# Editing a minibinder against a pyridoxamine 5'-phosphate oxidase domain protein

The target is a bacterial pyridoxamine 5'-phosphate oxidase N-terminal domain-containing protein.

Target sequence: MFSDEVKSYVERSVLCWLATVDAEGWPNVSPKEIFTAYDDERLIIANVASPGSVRNLLRVERACVSFIDVFVQKGFKVRGRAQLVWASDPRYRELLTPLEDMAGGKFSINGIIEVWADEVEAILAPSYRFYPETTEGEQVEGAMVAYGVRPAQR

Starting binder: GLEEIARELLPVVKRIYKSVKDEEFREDTKVNVEVSEEVLQEAIDDPDDKKVMAGVRVAAKAVIGMAISIVEESGGGDEEDLAKLKKLLAMAN

Backbone model:
């Protein structure tokens, strides 16, 4: 399900955006800092303190997770079935380990959002689609101007 | 029914959480417990609302799993609470 490119964008993205829905169909979108591809079919997201996401996922086990490199202006969205995983689940420790490594003790993780991918779709800035010669360097340069930033020293 | 499961589950969740003595664990789990109680209460308050009730089976299973994790990780609740959670899980399946 996840190509090496998809996994690369998971690693490059500072945030993902978790979309969930309530029983009436109203969406919630919450940013998540601690997430990774557990394998080729699953994203896992640390639940720290997210009442909106937890409330929605308690009833409706569907989610869409988007993540992008905002400078390159490419990324992916993953649509699938999402499940809250608690410490009572025998799989909890194995799912928790990579998330705790990423958190570095900074946050208390209070459950895991496990997203089984049904669909993976590319997110591309329109210039890549309409002008195939568009380079990532051009997009990064433009984004840096737009955000008023420049590269950090290596 | 699923309404009855919510009516029986809610007081068990409240009792287990109230019995947790570890202050750090209690604060860490507060949001999950509060949201879970709200979801169960909505099912109790409006059992005829099709949209509310459509997700109650999923919610009951998830809340039971959360409650069991609190018992196992914090020592909150007692054997009677755990037995009732397991019975309610069987009813929800």
């Amino acid at each position: 399900m996840f190509s090496d490119e998809v996994k690369s964008y998971v690693e490059r993205s500072v945030l993902c955006w978790l979309a969930t829905v309530d029983a009436e169909g109203w969406p919630n979108v919450s940013p998540k800092e601690i997430f990774t591809a557990y394998d080729d079919e699953r994203l896992i997201i640390a639940n720290v303190a997210s009442p909106g996401s937890v409330r929605n996922l308690l009833r409706v086990e569907r989610a869409c997770v988007s993540f992008i490199d905002v400078f390159v202006q490419k990324g992916f969205k993953v649509r699938g079935r999402a499940q809250l995983v608690w410490a009572s689940d025998p799989r909890y420790r194995e799912l928790l380990t990579p998330l705790e490594d990423m958190a570095g003790g900074k946050f208390s993780i209070n459950g895991i959002i496990e997203v089984w991918a049904d669909e993976v779709e590319a997110i591309l800035a329109p210039s890549y689609r309409f002008y195939p010669e568009t380079t990532e360097g051009e997009q990064v340069e433009g984004a840096m101007v737009a955000y008023g930033v420049r590269p950090a020293q290596r | 029914g699923l309404e009855e499961i919510a009516r029986e589950l809610l007081p068990v969740v409240k009792r287990i959480y109230k019995s947790v003595k570890d202050e750090e664990f209690r604060e860490d789990t507060k949001v999950n417990v509060e949201v879970s109680e709200e979801v169960l209460q909505e099912a109790i308050d409006d059992p005829d609302d099709k949209k509310v009730m459509a997700g109650v089976r999923v919610a009951a299973k998830a809340v039971i799993g959360m409650a069991i994790s609190i018992v196992e990780e914090s020592g909150g609740g007692d054997e009677e609470d755990l037995a009732k959670l397991k019975k309610l899980l069987a009813m929800a399946n």

All structures here, and all judgments of whether an edit strengthens, weakens or preserves binding, are computed rather than measured.

## Along binder helices 2 and 3

What does K51→P do in the binder's helix 3? It is predicted to impair binding severely. K51 rests against target E24, whereas the proline finds no steady partner. Nearby, binder V58 loses target E61, though binder V63 gains target L58. Proline lacks a backbone amide hydrogen, so it may also disturb the helix.

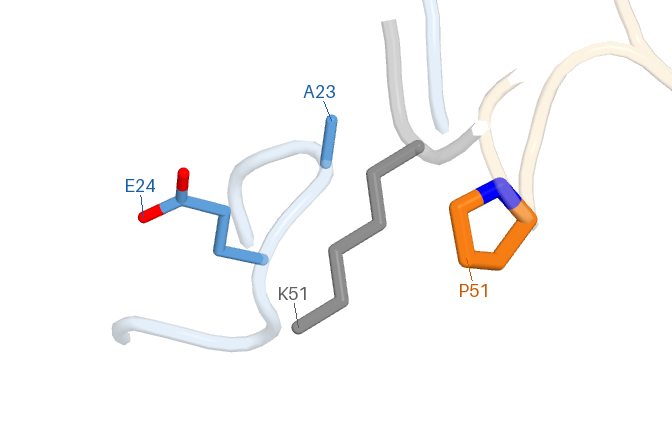
Binder edit K51→P near target A23 and E24, with the old side chain in gray, the new one in orange and target residues in blue. These views use one predicted model apiece and draw its polar contacts as dashes; only those that persist from model to model count as bonds in the text.

How do N32→L, G55→Q and V58→M fare together? Predicted binding is much weaker. Binder N32, in helix 2, lies against target W86 and hydrogen-bonds to target N47 and the N110 backbone. Leucine's side chain cannot make those bonds and meets target L58 instead. In helix 3, Q55 bonds to the backbone of target R59, and M58 touches R59 as well as E61. But the binder shifts, pulling its D28 from target S108 and N110 and its V31 from target P51.

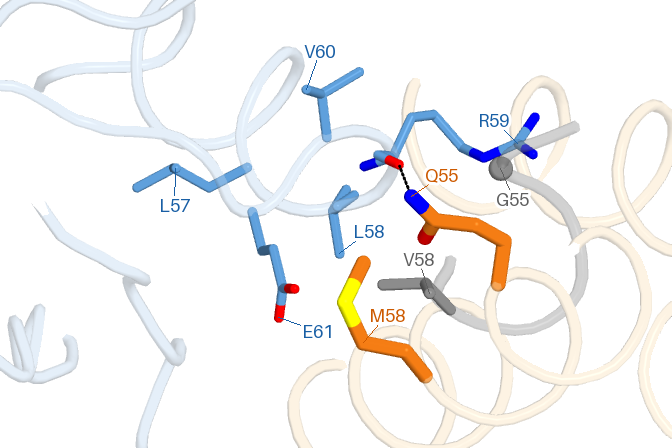
Binder edits V58→M and G55→Q beside target residues L57 through E61.

What about D28→Q, E38→H and V52→L? This mutant is predicted to be strongly deleterious. It cannot be placed reliably on the target, so only the old contacts offer clues. Binder D28 hydrogen-bonds to target S108 and N110, E38 forms a salt bridge with target R55, and V52 grazes target R59. Removing the acidic groups is a plausible cause.

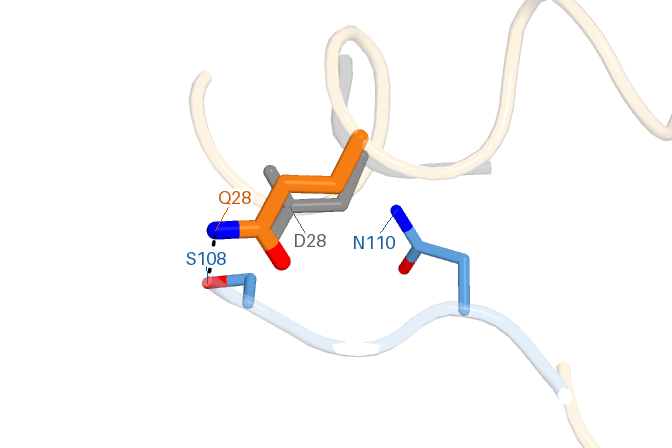
Binder edit D28→Q with target S108 and N110.

What happens with V39→L, G65→P and M66→V? Predicted binding weakens sharply, and the binder settles differently. L39 still touches target L58 and R59 but drops its backbone hydrogen bond to R59. P65 similarly trades a backbone bond to target S88 for simple contact, and the shorter V66 loses methionine's contact with target W86. Proline could also distort helix 3, though the effects cannot be separated.

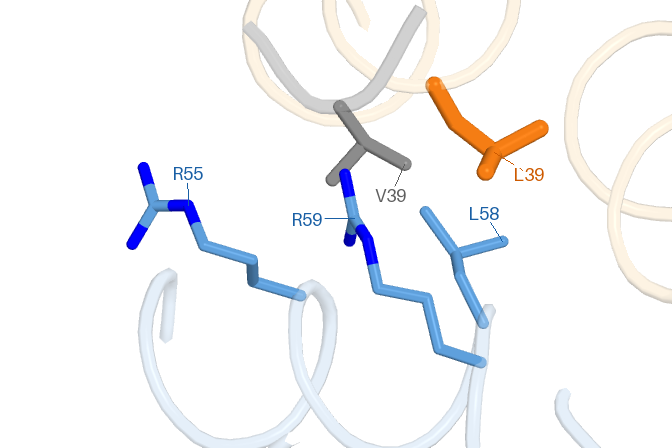
Binder edit V39→L among target R55, L58 and R59.

How does the binder respond to N32→M, V52→E and G55→Y? The combination is predicted to impair binding greatly, and no dependable bound arrangement emerges. Methionine cannot reproduce the hydrogen bonds of binder N32. The other edits add charge and bulk where helix 3 only skims target L58 and R59, which may contribute.

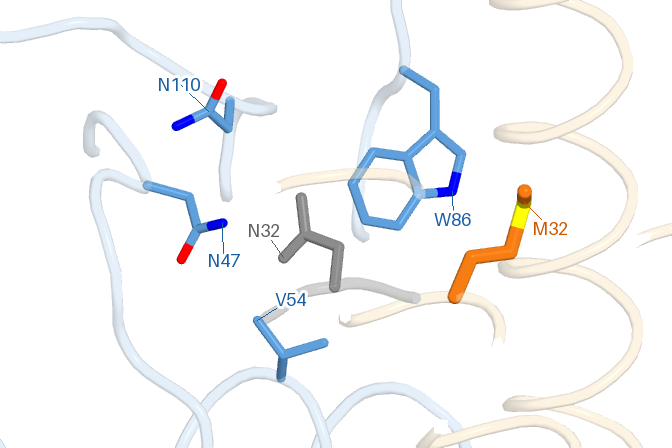
Binder edit N32→M, overlaid on the parent's pose, with target N47, V54, W86 and N110.

And E38→W with V52→Y and V63→A? Predicted binding is far weaker, and the binder's position is uncertain. Tryptophan removes the negative charge that pairs with target R55. Binder V52 and V63 only brush the target, so the lost salt bridge is a natural suspect, but those edits could also unsettle the binder's fold.

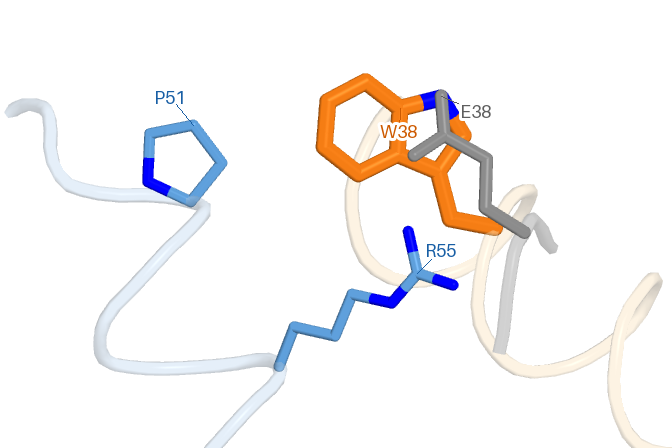
Binder edit E38→W near target P51 and R55.

## Around target P51, N110 and S88

What comes of D28→E, T29→V and E72→K? Together they are predicted to be highly deleterious. Helix 2 changes little: E28 keeps the hydrogen bonds to target S108 and N110, and V29 grazes N110 as threonine does. In helix 3, K72 loses a faint touch on target S88, while binder S69 and E73 come away from target S88 and A87, respectively. The charge reversal may loosen this end of the helix.

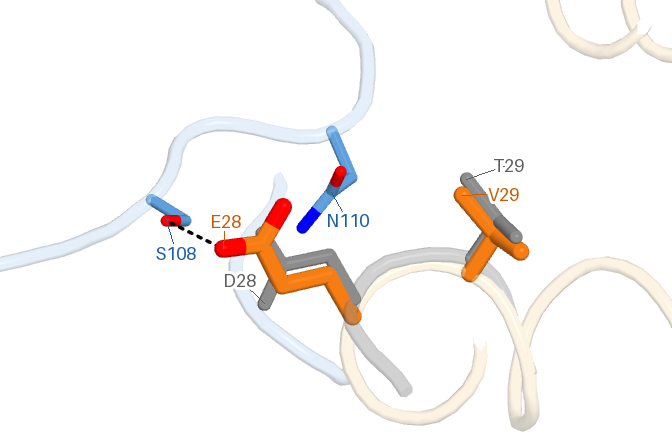
Binder edits D28→E and T29→V beside target S108 and N110.

What does V31→D do on its own? It is predicted to improve binding, and this mutant becomes the parent sequence. Valine and aspartate both sit against target P51, so the contacts do not explain the gain. Perhaps this spot on helix 2 is exposed enough to suit a charged side chain.

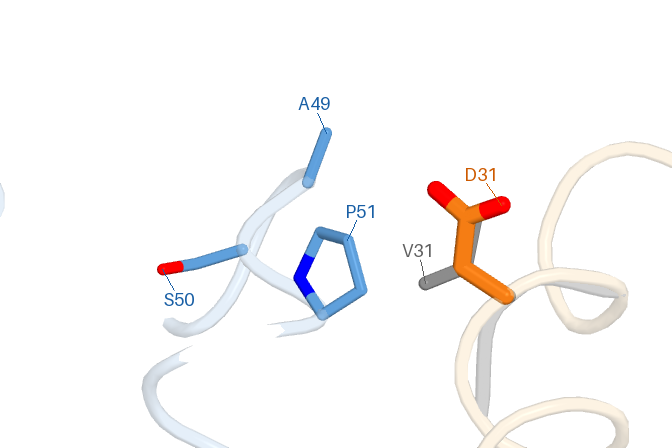
Binder edit V31→D next to target A49, S50 and P51.

With D31 in place, what follows from N32→E, G55→Q and S69→L? Predicted binding is much weaker, with no trustworthy model of the complex. Glutamate is longer than binder N32 and lacks its side-chain hydrogen-bond donor, which may suit target N47 and N110 poorly. The other edits add bulk near target L58 and R59 and against target A87 and S88.

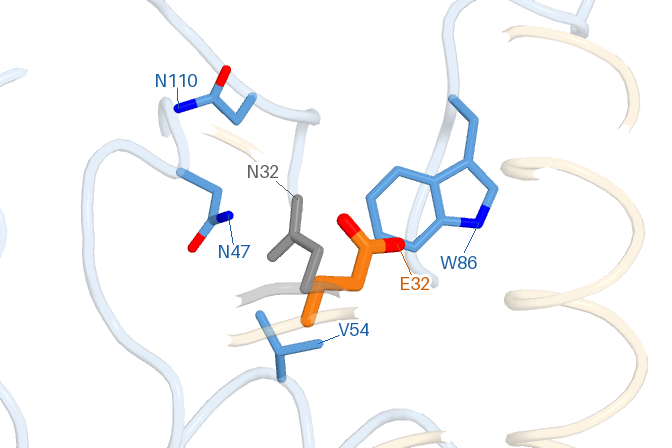
Binder edit N32→E, superimposed on the parent's pose, with target N47, V54, W86 and N110.

How does V35→A play out in helix 2? This edit is predicted to be strongly deleterious. Valine nestles among target P51, V54 and R55, while alanine keeps V54 and R55 but no longer reaches P51. The smaller side chain probably leaves this patch underfilled.

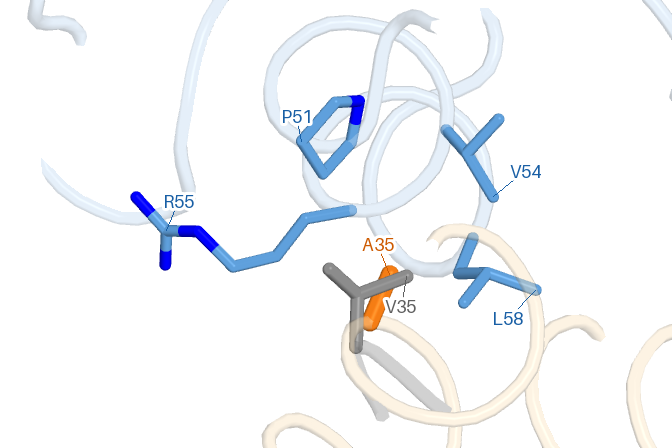
Binder edit V35→A among target P51, V54, R55 and L58.

## Around target L58 and W86

What do V58→L, I68→M and E72→Q do along helix 3? Predicted binding is stronger, and all three join D31 in the parent sequence. Binder position 58 exchanges its contact with target E61 for target L58, R59 and V60. M68 touches target S88 more lightly than isoleucine does. Q72 hydrogen-bonds to the backbone of target A87, where glutamate only grazes S88. Leucine's reach and glutamine's ability to donate a hydrogen bond may both help, but no edit can be credited alone.

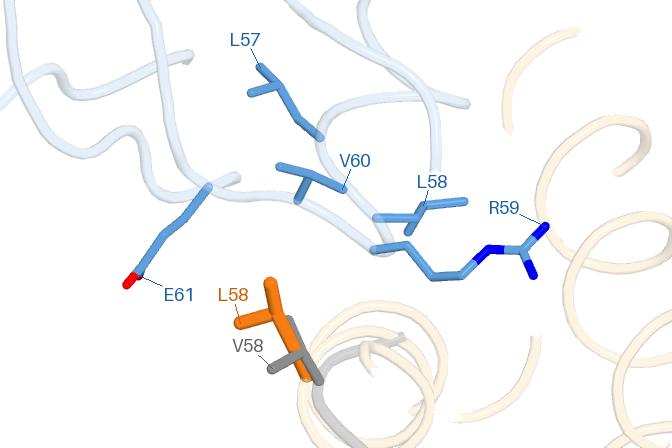
Binder edit V58→L alongside target L57, L58, R59, V60 and E61.

What is the effect of N32→F alone? It is predicted to impair binding severely, leaving no reliable placement on the target. Although target W86 offers an aromatic neighbor, phenylalanine cannot replace asparagine's hydrogen bonds to target N47 and the N110 backbone. This isolated edit suggests that the site needs a compact polar group, consistent with the earlier mixed mutants at position 32.

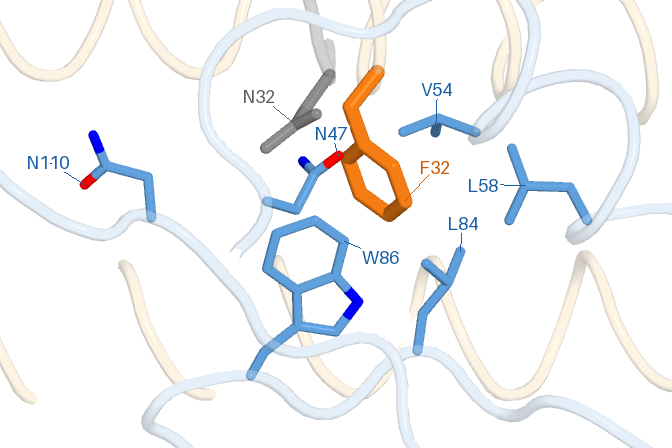
Binder edit N32→F surrounded by target N47, V54, L58, L84, W86 and N110.

Where does V63→I lead? It is predicted to be neutral, so the parent sequence keeps valine. The larger side chain turns a glancing touch on target L58 into real packing, but the binder's own L58 loses target V60. The gain and loss may offset each other.

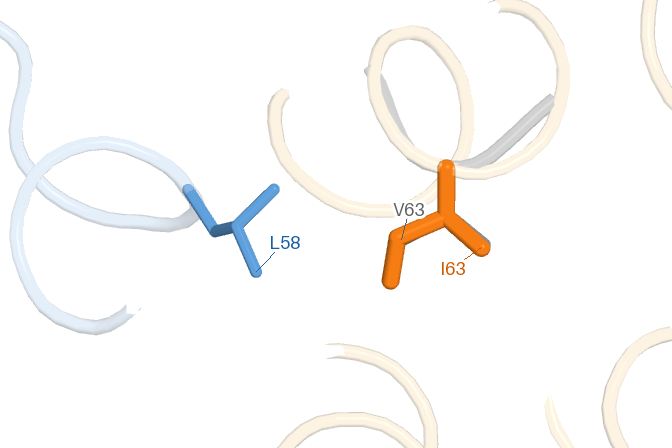
Binder edit V63→I beside target L58.

What if N32→R, A62→V and Q72→D arrive together? Predicted binding is far weaker, and the bound geometry is unresolved. Arginine is probably too long for the site binder N32 occupies. Valine may crowd the backbone hydrogen bond between binder A62 and target W86, and aspartate lacks the reach and donor group that Q72 offers target A87.

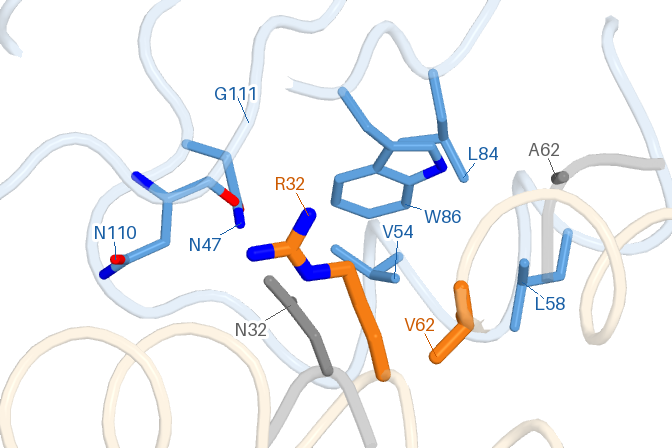
Binder edits N32→R and A62→V, laid onto the parent's pose, with target N47, L58, L84, W86 and N110.

## Facing the target helix from P51 to R59

How does V52→I fare in helix 3? Predicted binding is essentially unchanged, and the edit is not kept. Like valine, isoleucine only skims target R59. It also brushes target A23, which binder K51 now contacts, but these peripheral additions appear to count for little.

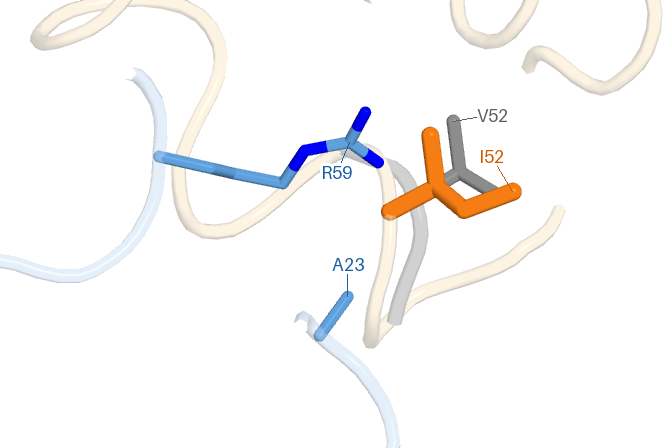
Binder edit V52→I near target A23 and R59.

What about V35→I? It is predicted to impair binding, though less drastically than alanine does here. Isoleucine retains target P51, V54 and R55, and binder E42 gains packing against target R59. However, binder D31 leaves target P51, and binder N32 loses its hydrogen bond to target N47. The extra carbon may nudge helix 2 out of position.

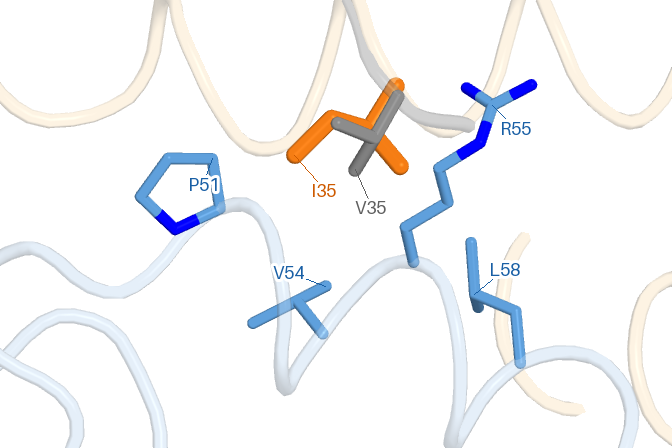
Binder edit V35→I with target P51, V54, R55 and L58.

What results from D28→L, V35→E and Q72→L? This mutant is predicted to be highly deleterious, with no convincing fit to the target. Glutamate puts a charge where valine meets the nonpolar target P51 and V54. The leucines cannot make the side-chain hydrogen bonds that binder D28 forms with target S108 and binder Q72 with target A87. Any of these could contribute.

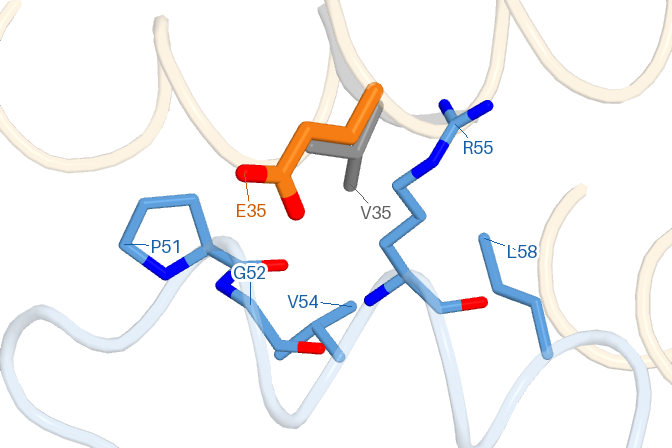
Binder edit V35→E, overlaid on the parent's pose, with target P51, G52, V54, R55 and L58.

## The whole interface

The best design carries V31→D, V58→L, I68→M and E72→Q, and its predicted binding is much stronger than that of the starting binder. Its interface is modelled with confidence.

Final sequence: GLEEIARELLPVVKRIYKSVKDEEFREDTKDNVEVSEEVLQEAIDDPDDKKVMAGVRLAAKAVIGMAMSIVQESGGGDEEDLAKLKKLLAMAN

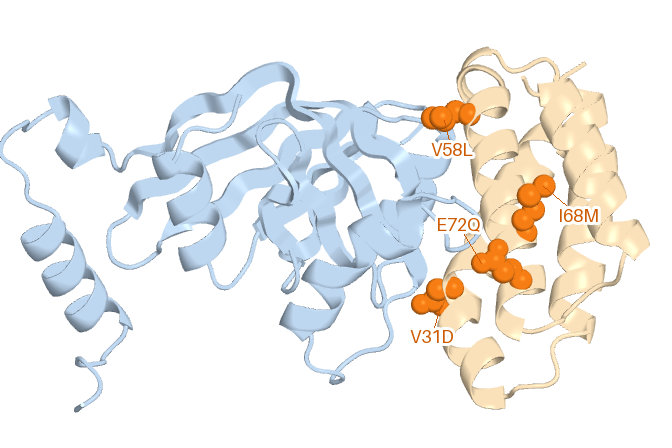
The final complex, with the target in pale blue, the binder in pale orange and side chains that differ from the start as orange spheres.

On binder helix 2, the predictions favor a precise fit, and single edits give the clearest evidence. Position 32 favors asparagine, bonded to target N47 and the N110 backbone beside W86. Position 35 favors valine against target P51, V54 and R55, over both a smaller and a larger side chain. Position 31 prefers aspartate to valine. The modelled interface also retains binder D28 at target S108 and N110, nonpolar V39 against the target helix, and acidic E38 and E42 facing the patch formed by target R55 and R59, although none is tested alone.

On helix 3, the predictions favor L58, M68 and Q72 as a set, with the leucine against target L58 through V60 and the glutamine bonded to target A87. Small binder residues A59, A62 and G65 make backbone hydrogen bonds to target L58, W86 and S88, respectively, while the long M66 reaches target W86. Isoleucine at binder position 52 or 63 brings no predicted benefit.

The predictions argue against replacing binder N32, resizing V35 or putting proline at position 51. More tentatively, since the evidence comes from combined edits, they also disfavor proline at position 65, removing the acids at 28 and 38, and placing a positive charge at 72.